Mutating an antibody Fv against an Ancylostoma ankyrin repeat protein

The target is an ankyrin repeat protein from Ancylostoma.

Target sequence: MVDQQDNNQETPMHLVCHNGYMEAVSLLHEFGARLDILDEEERVSLHRAASEGQTAVVRQLVKWDKRLMVHKDEHGNTPLHLAAEYGKGLCYE

Starting Fv, numbered sequentially along each chain: VH: EVQLVQSGAEVKKPGASVKVSCKASGFDITEYLIHWVRQRPGQGLEWIGWIVPKKGKTMFDPKFQGKARITVDASISTAYLELSRLRSDDTAVYYCSRLLKSYWGQGTLVTVSS VL: AVVMTQTPLSLPVTLGQPASISCKSSQSYSNDLDYNLLNWFQQRPGQSPKRLIYLTSSRISGVPDRFSGSGSGTDFTLKISRVEAEDLGVYYCWQDFNGVYTFGQGTKLEIK

Predicted structure:
């Protein structure tokens, strides 16, 4: 239910992380939403937040589960790789 | 439906080369890492390498560097593994795979004997 | 080169009983960050391998919760709380070290 996947294997957490809805992210996490569910491209919710430059969500997800920073999607990209591609503003730290 | 269909069994003599094909359907072969894995008789899985088809970048287990070559022909959605200087201990079933999603070819037996 | 060592290589079991498989790597993945990217494959007889566990302890969707992964650093464990007939087959640990994938030798889970 909280982790129900759609036709693209995305959970509600993937969607709210993609859109940067921090209150929804926190609420879903309080209801036990997993942060490590893999969508169709092998992406966790952190990949979705990182690819859209959702900096506050990225920081919160890493605080909750630091393993996610090194997970590679099916293209070989970590969330950090996607953050760098999004963004000039998130920098090449 | 994702499928990986490999070429048929090969019999080779020591010192020869072999080229195994892996035709992809149901996905764009250029968008994903394609892995090659082998299984020798009575043994477990051994990873050989992968290719990033769009960039042509490859990575190999050190024991296969200089022995294995991986290429992709995107026009026919086909990946290839080429092994050179074959030895009898290269006798194995060779698999192509989208490893992370657990999509595997049916395997290709390569037998190396004199 | 990194070596992944599984023990045991053959694990006779009685259905309904627990099983535990050890996987040890010759190197740890990282220095100061305690994260490990260990995966487990299951290969049932006559079937292609499929991933059960990723990120050391995360289950692939649809994998029964009787499977659990744990570990850190160089030492990892796959546990099956109650073995069922469908669990018989070979289990491999594996890890990606900077793009180089390394498999353990495999552990065959079979009836006593």
């Amino acid at each position: 239910m909280v982790d129900q996947q759609d036709n693209n294997q995305e959970t509600p957490m993937h969607l709210v992380c993609h859109n940067g809805y921090m209150e929804a992210v926190s609420l879903l996490h309080e209801f036990g939403a997993r942060l490590d569910i893999l969508d169709e491209e092998e992406r966790v919710s952190l990949h979705r937040a990182a690819s859209e430059g959702q900096t506050a969500v990225v920081r919160q997800l890493v605080k909750w589960d630091k393993r996610l920073m090194v997970h590679k999607d099916e293209h070989g990209n970590t969330p950090l790789h996607l953050a760098a591609e999004y963004g000039k503003g998130l920098c090449y730290e | 439906e994702v499928q990986l269909v490999q070429s048929g069994a090969e019999v080779k003599k020591p010192g020869a080369s072999v080229k195994v094909s892996c035709k992809a359907s149901g996905f764009d072969i250029t968008e994903y890492l394609i892995h090659w894995v082998r299984q020798r008789p009575g043994q477990g899985l051994e990873w050989i390498g992968w290719i990033v088809p769009k960039k042509g970048k490859t990575m190999f287990d050190p024991k296969f560097q200089g022995k294995a070559r991986i290429t992709v022909d995107a026009s026919i959605s086909t990946a290839y593994l080429e092994l050179s200087r074959l030895r009898s201990d290269d006798t194995a079933v060779y698999y192509c795979s989208r490893l992370l999603k657990s999509y595997w070819g049916q395997g290709t037996l390569v037998t190396v004997s004199s | 080169a990194v070596v992944m060592t599984q023990t045991p290589l053959s694990l006779p079991v009685t259905l309904g009983q627990p099983a535990s498989i050890s996987c040890k790597s010759s190197q740890s993945y990282s220095n100061d960050l305690d994260y490990n990217l260990l995966n487990w494959f299951q290969q049932r007889p006559g079937q292609s391998p499929k991933r059960l566990i990723y990120l050391t302890s995360s289950r692939i969707s649809g994998v029964p919760d009787r499977f659990s992964g744990s570990g850190s650093g160089t030492d990892f464990t796959l546990k099956i709380s109650r073995v069922e007939a469908e669990d018989l087959g070979v289990y491999y640990c594996w890890q990606d070290f900077n793009g180089v994938y390394t498999f353990g030798q495999g552990t065959k889970l079979e009836i006593k």

All structures and binding effects here are computed, and only experiments could confirm them.

1. Heavy K101Y is paired with light L55D. Heavy Lys101 forms a salt bridge with target Glu42 and hydrogen-bonds to the target Asp39 backbone, while light Leu55 lies against target Arg67 and His71. Swapped into the parent, the pair is predicted to impair binding severely and is dropped. No reliable complex emerges. Removing a positive charge from an acidic loop and putting a carboxylate at a packing site could both contribute.

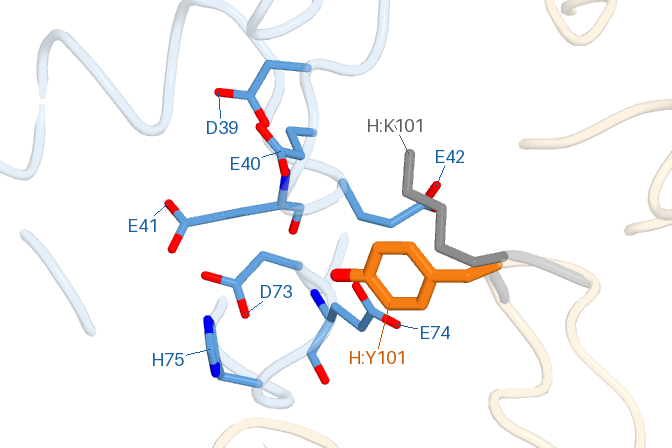
Heavy K101Y overlaid on the parent's pose near target Asp39, Glu40 and Glu42, with the old side chain gray, the new one orange and target residues blue. The close-ups each come from a single predicted structure, whose polar contacts are dashed; only those that persist from model to model count as bonds in the text.

2. Light Y54E/D96G replaces a tyrosine that rests on target Asp36 and Leu38 and hydrogen-bonds to the Asp36 backbone, and an aspartate that pairs with target Lys72. In summary, this is a large predicted setback, and the parent stays. The mutant cannot be placed with confidence. Glutamate may be repelled by target Asp36, and glycine cannot supply a salt bridge.

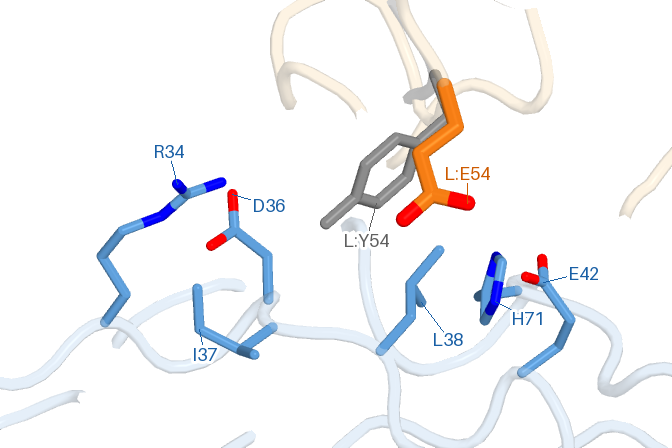
Light Y54E overlaid on the parent's pose near target Asp36 and Leu38.

3. Heavy L100M comes with light L55S/S61Y. Heavy Leu100 touches target Glu42 and Glu74, light Leu55 meets target Arg67 and His71, and light Ser61 hydrogen-bonds to target Gln5. On a quick pass, the set seems to hurt predicted binding and is discarded. Light Tyr61 reaches target Gln5 and Gln9, but heavy Met100 and light Ser55 make little contact, and heavy Lys101 loses its salt bridge. The central losses probably outweigh the gains elsewhere.

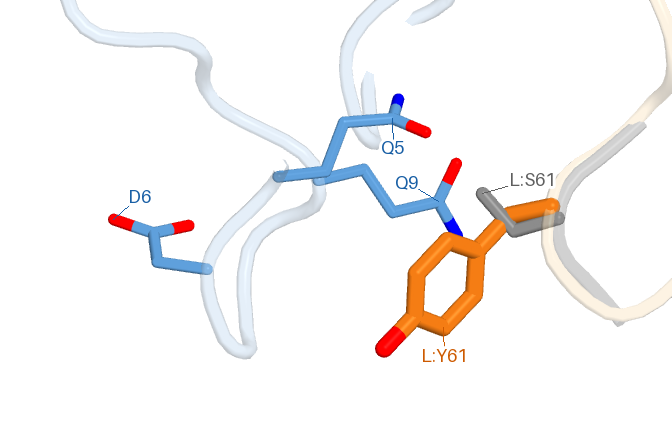
Light S61Y near target Gln5 and Gln9, with the parent overlaid on the mutant's pose.

4. Heavy L100M returns with light Y35R/S58V. Light Tyr35 covers target Arg67 and Val70, and light Ser58 hydrogen-bonds to target Asp36 and Arg67. Placed in the parent, these mutations weaken modelled binding and are not kept. Heavy Met100 retains only target Glu42, and light Arg35 finds no stable partner. Light Val58 lacks the bonding hydroxyl, and neighboring light Ser57 and Arg59 also lose their hydrogen bonds, suggesting that a polar network has loosened.

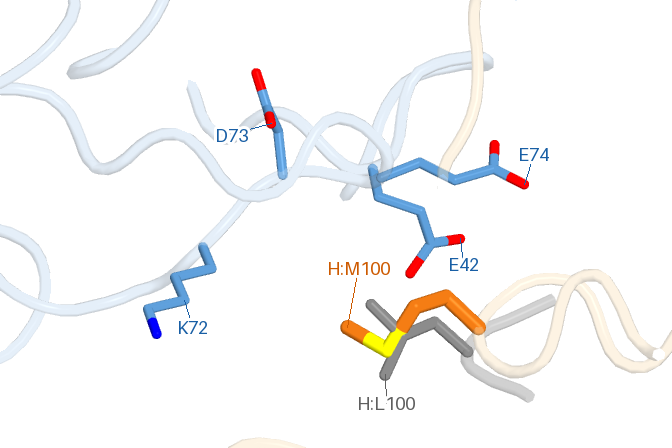
Heavy L100M near target Glu42 and Glu74.

5. Heavy Y32D/L100Y and light Y54T alter the heavy-chain packing around target Glu74 and Glu42, and the light-chain ring on target Asp36 and Leu38. The computed verdict is a major setback, leaving the parent unchanged. There is no dependable pose to inspect. An acid beside target Glu74, extra bulk at heavy 100 and the missing light-chain ring are all plausible causes.

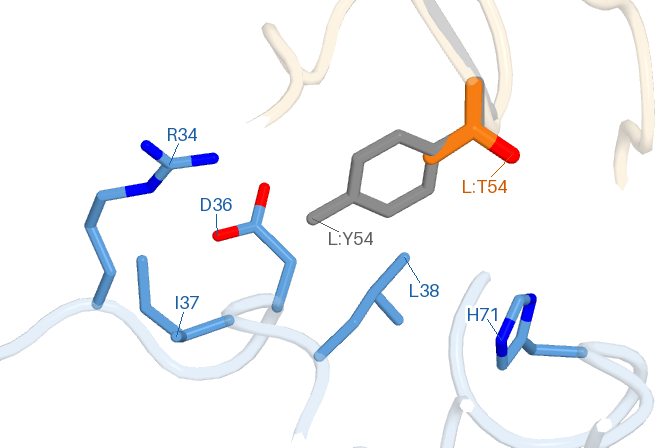
Light Y54T overlaid on the parent's pose near target Asp36 and Leu38.

6. Light L37K/Y54N changes the leucine against target Val70 and the tyrosine against target Asp36 and Leu38. At first look, the pair appears to reduce predicted binding and is set aside. Light Lys37 still touches target Val70 but approaches target Lys72, which may repel it. Light Asn54 only grazes the surface and seems too short to reach the tyrosine's backbone partner.

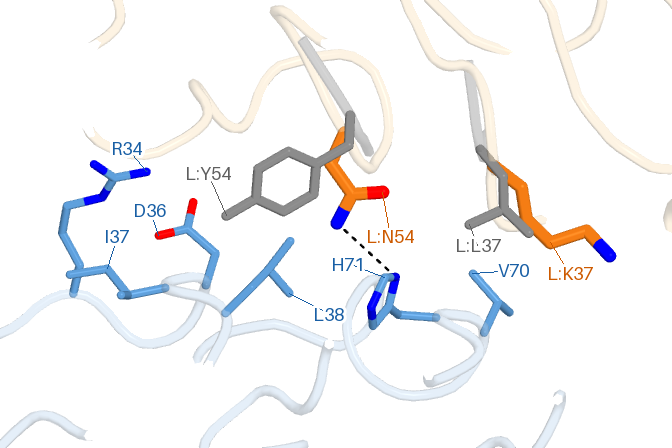
Light L37K/Y54N near target Asp36, Leu38 and Val70.

7. Heavy K54R changes a residue with no lasting target contact, and light Y35I replaces the ring on target Arg67 and Val70. Introduced into the parent, they leave expected binding about the same and are not adopted. Heavy Arg54 stays unengaged, while light Ile35 meets target Lys66, Arg67 and Val70. This patch apparently accepts an aliphatic side chain in place of a ring.

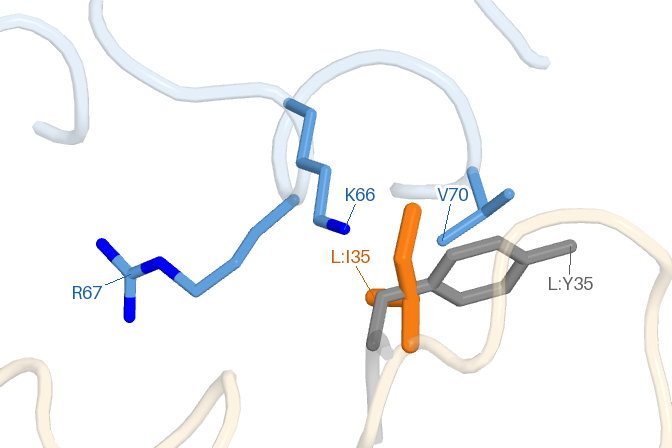
Light Y35I near target Lys66, Arg67 and Val70.

8. Heavy E31K accompanies light L37V. Heavy Glu31 hydrogen-bonds through its backbone to target His75, and light Leu37 touches target Val70. Overall, this is a predicted improvement, and the mutant becomes the parent. Heavy Lys31 only brushes target His75 and light Val37 keeps target Val70, so the contacts do not explain the gain. Reversing a negative charge near the target's acidic loops may help.

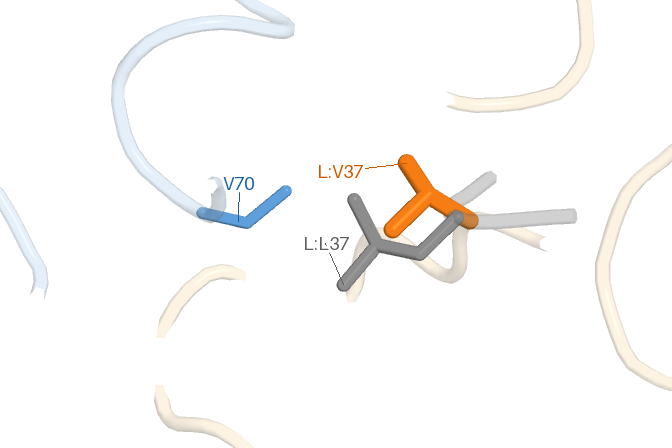
Light L37V beside target Val70.

9. Heavy L33Y joins light Y35V. Heavy Leu33 scarcely reaches target Glu74, and light Tyr35 now rests on target Lys66 and Arg67. On a quick reading, the pair seems to help computed binding, and it is carried forward. Heavy Tyr33 lies against target His75 and Gly76, while light Val35 fits against target Lys66 and Val70. Wider coverage of the loop or a snugger fit on the helix could be responsible.

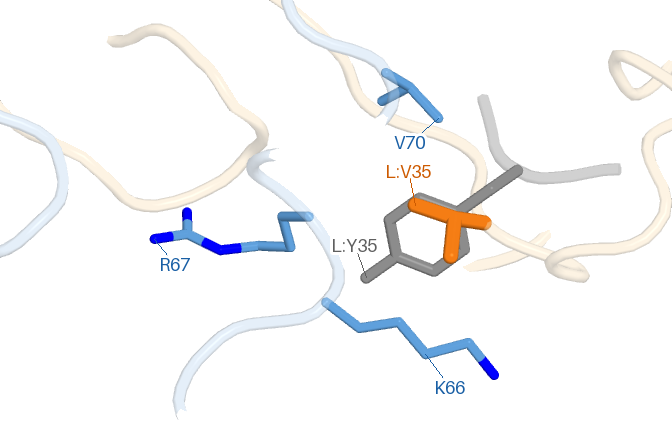
Light Y35V near target Lys66, Arg67 and Val70.

10. Light V37L/S58D/S61T alters the valine on target Arg67 and Val70, the serine bridging target Asp36 and Arg67, and a serine just reaching target Gln5. Swapped in, the set impairs predicted binding, so the parent stands. Light Thr61 meets target Gln5, but light Leu37 makes little contact. Light Asp58 gains a salt bridge to target Arg67 yet sits near target Asp36 and Asp65, and light Leu55 loses its hold on that arginine. Repulsion and lost packing may outweigh the new bridge.

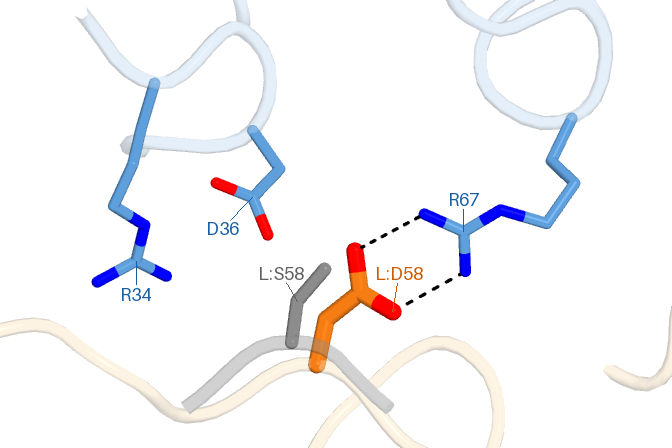
Light S58D near target Arg34, Asp36 and Arg67.

11. Heavy Y33H comes with light Y54R/S57Y. Heavy Tyr33 covers target His75 and Gly76, light Tyr54 holds target Asp36 and Leu38, and light Ser57 hydrogen-bonds to target Arg67. In sum, the model gives a large setback, and the mutant is dropped. Heavy His33 and light Arg54 bond to the backbones of target Glu74 and Asp36, respectively. However, light Tyr57 merely leans on target Arg67, and light Leu55 and Ser58 lose their bonds to it. The bulky ring may disturb this network.

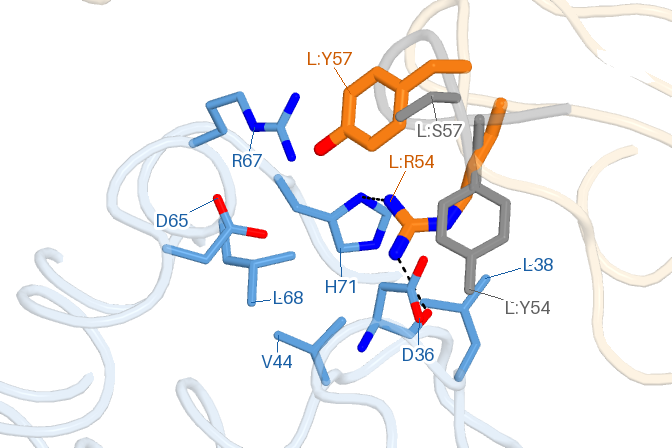
Light Y54R/S57Y near target Asp36, Leu38, Arg67 and His71.

12. Heavy Y32F and light Y54L replace the tyrosines on target Glu74 and His75 and on target Asp36 and Leu38, respectively. A brief check suggests weaker predicted binding, and neither is kept. Heavy Phe32 retains only target Glu74, while light Leu54 skims the surface without the backbone bond. Hydrophobic character alone may not be enough at these sites.

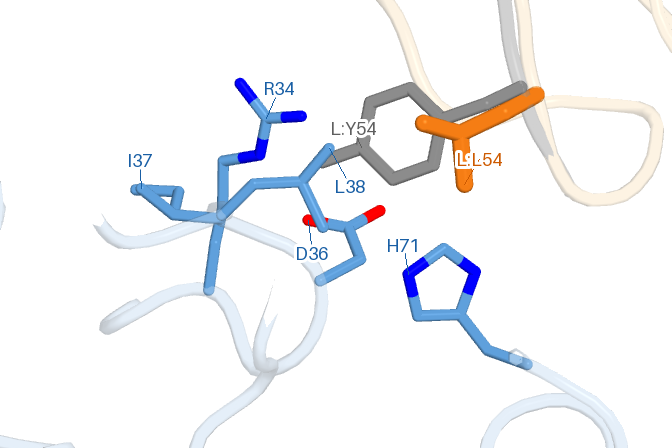
Light Y54L near target Asp36, Leu38 and His71.

13. Heavy Y32F is tried with light S57E, which replaces a serine bonded to target Arg67. Put into the parent, they lower modelled affinity and are discarded. Heavy Phe32 again misses target His75. Light Glu57 hardly engages target Arg67 despite the opposite charge, and light Val37 loses contact with that arginine. Glutamate may be too long for the geometry that serine satisfies.

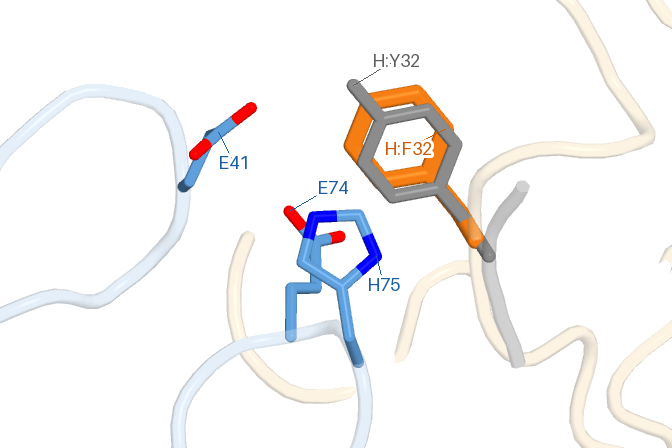
Heavy Y32F near target Glu74 and His75.

14. Heavy Y33E and light S61T replace the ring on target His75 and Gly76 and the serine grazing target Gln5. The predicted result is a neutral change, and the parent is retained. Both new residues make only faint contacts. The ring therefore looks dispensable, which cautions against crediting it alone for mutant 9.

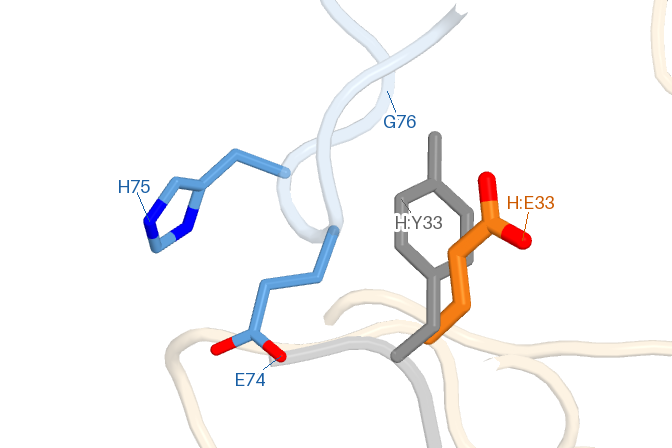
Heavy Y33E near target Glu74, His75 and Gly76.

15. Heavy P53T/L100Q is combined with light L33D. Heavy Pro53 has no persistent contact, heavy Leu100 touches target Glu42, and light Leu33 touches target Met69. On a quick pass, the set seems to strengthen predicted binding, giving a new parent. Heavy Gln100 hydrogen-bonds to the target Lys72 backbone, while heavy Thr53 and light Asp33 have no steady partner. Heavy Lys55 and Lys101 gain bonds to the backbones of target His75 and Glu40, and light Asp32 pairs with target Lys66. These polar links probably help, though no single mutation can be credited.

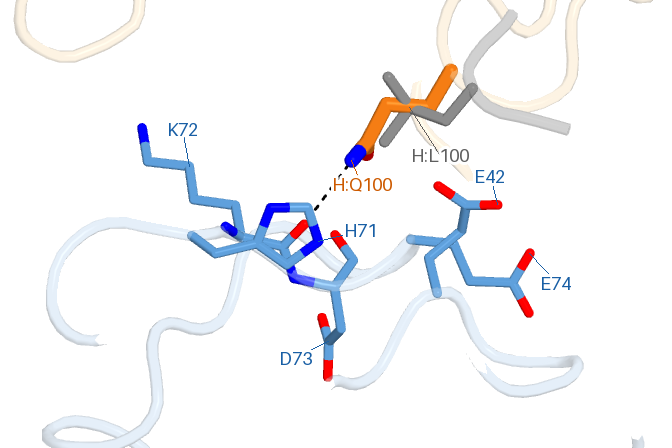
Heavy L100Q near target Glu42, Lys72 and Glu74.

16. Heavy R98G/K101Y replaces the residues salt-bridged to target Glu74 and Glu42, and light V37F enlarges the one on target Arg67 and Val70. Built into the parent, they sharply impair computed binding and are rejected. No trustworthy pose results. Losing the charge pairs is a likely cause, perhaps compounded by crowding from phenylalanine.

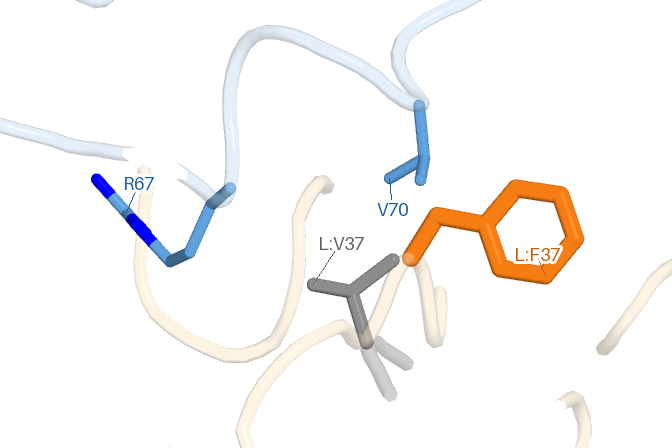
Light V37F near target Arg67 and Val70.

17. Heavy K54E and light V100I change residues that make no sustained target contact. The summary is a neutral change in predicted binding, so the parent remains. Neither replacement engages the target, which probably explains why even a charge reversal is tolerated.

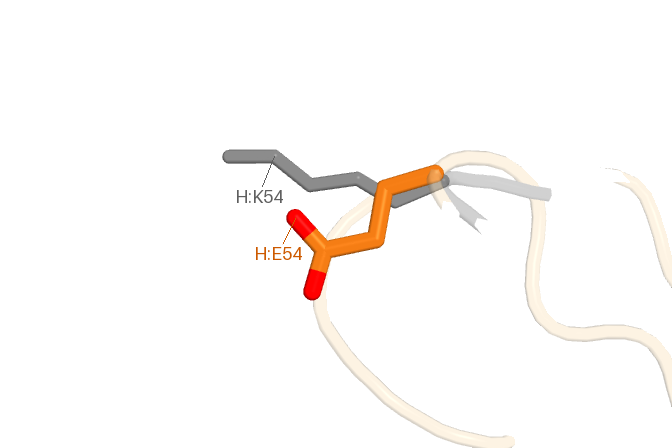
Heavy K54E, with no target residue near enough to draw.

18. Light L38P/V100I also changes residues without steady target contacts. At a glance, the pair seems to hurt modelled binding and is dropped. Neither new residue engages the target, but light Val35 loses target Lys66. Since light V100I is tolerated in mutant 17, proline is the likelier cause, perhaps by distorting CDR-L1.

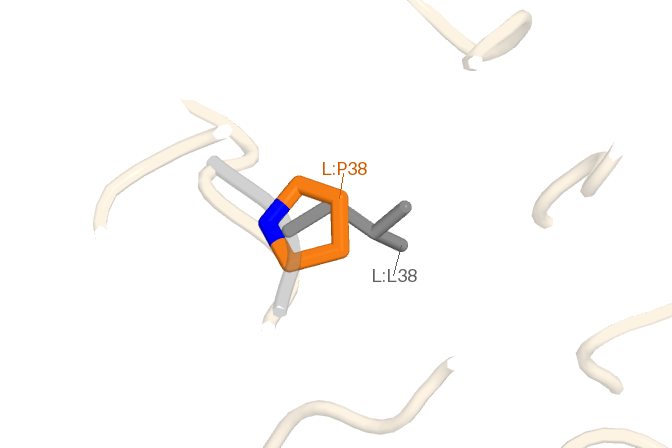
Light L38P, with no target residue near enough to draw.

The best design is mutant 15, carrying heavy E31K/L33Y/P53T/L100Q and light L33D/Y35V/L37V. It is predicted to bind far better than the starting Fv, and its interface is modelled with confidence.

Final sequence: VH: EVQLVQSGAEVKKPGASVKVSCKASGFDITKYYIHWVRQRPGQGLEWIGWIVTKKGKTMFDPKFQGKARITVDASISTAYLELSRLRSDDTAVYYCSRLQKSYWGQGTLVTVSS VL: AVVMTQTPLSLPVTLGQPASISCKSSQSYSNDDDVNVLNWFQQRPGQSPKRLIYLTSSRISGVPDRFSGSGSGTDFTLKISRVEAEDLGVYYCWQDFNGVYTFGQGTKLEIK

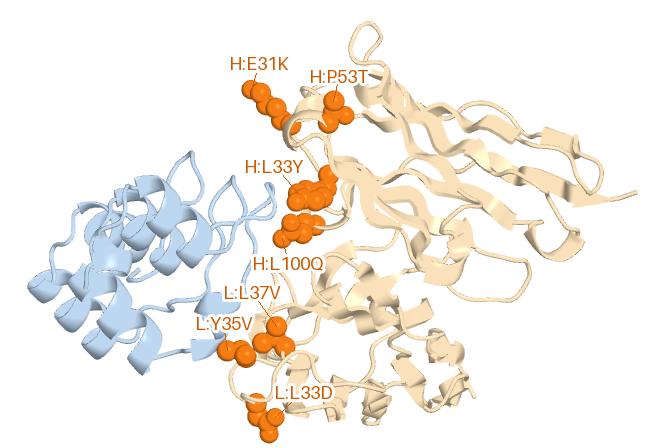
The final complex, with the target pale blue, the binder pale orange and side chains that differ from the start as orange spheres.

The predictions favor matched charges: heavy Arg98 against target Glu74, heavy Lys101 and light Arg51 against target Glu42, and light Asp96 and Asp32 against target Lys72 and Lys66. They also favor light Tyr54 on target Asp36 and Leu38, with light Leu55 and the small hydroxyl side chains of light Ser57 and Ser58 around target Arg67. Compact hydrophobic residues at light 35 and 37 suit target Val70. Along the target loop from Lys72 to Gly76, tyrosine at heavy 32 and a hydrogen-bonding glutamine at heavy 100 appear useful, while heavy 33 is more permissive.

Because the mutations come in groups, each preference is an inference. The predictions argue against removing the CDR-H3 positive charges, replacing light Tyr54, putting acids or bulk into the network around target Arg67, placing basic residues at light 35 or 37, and introducing proline at light 38.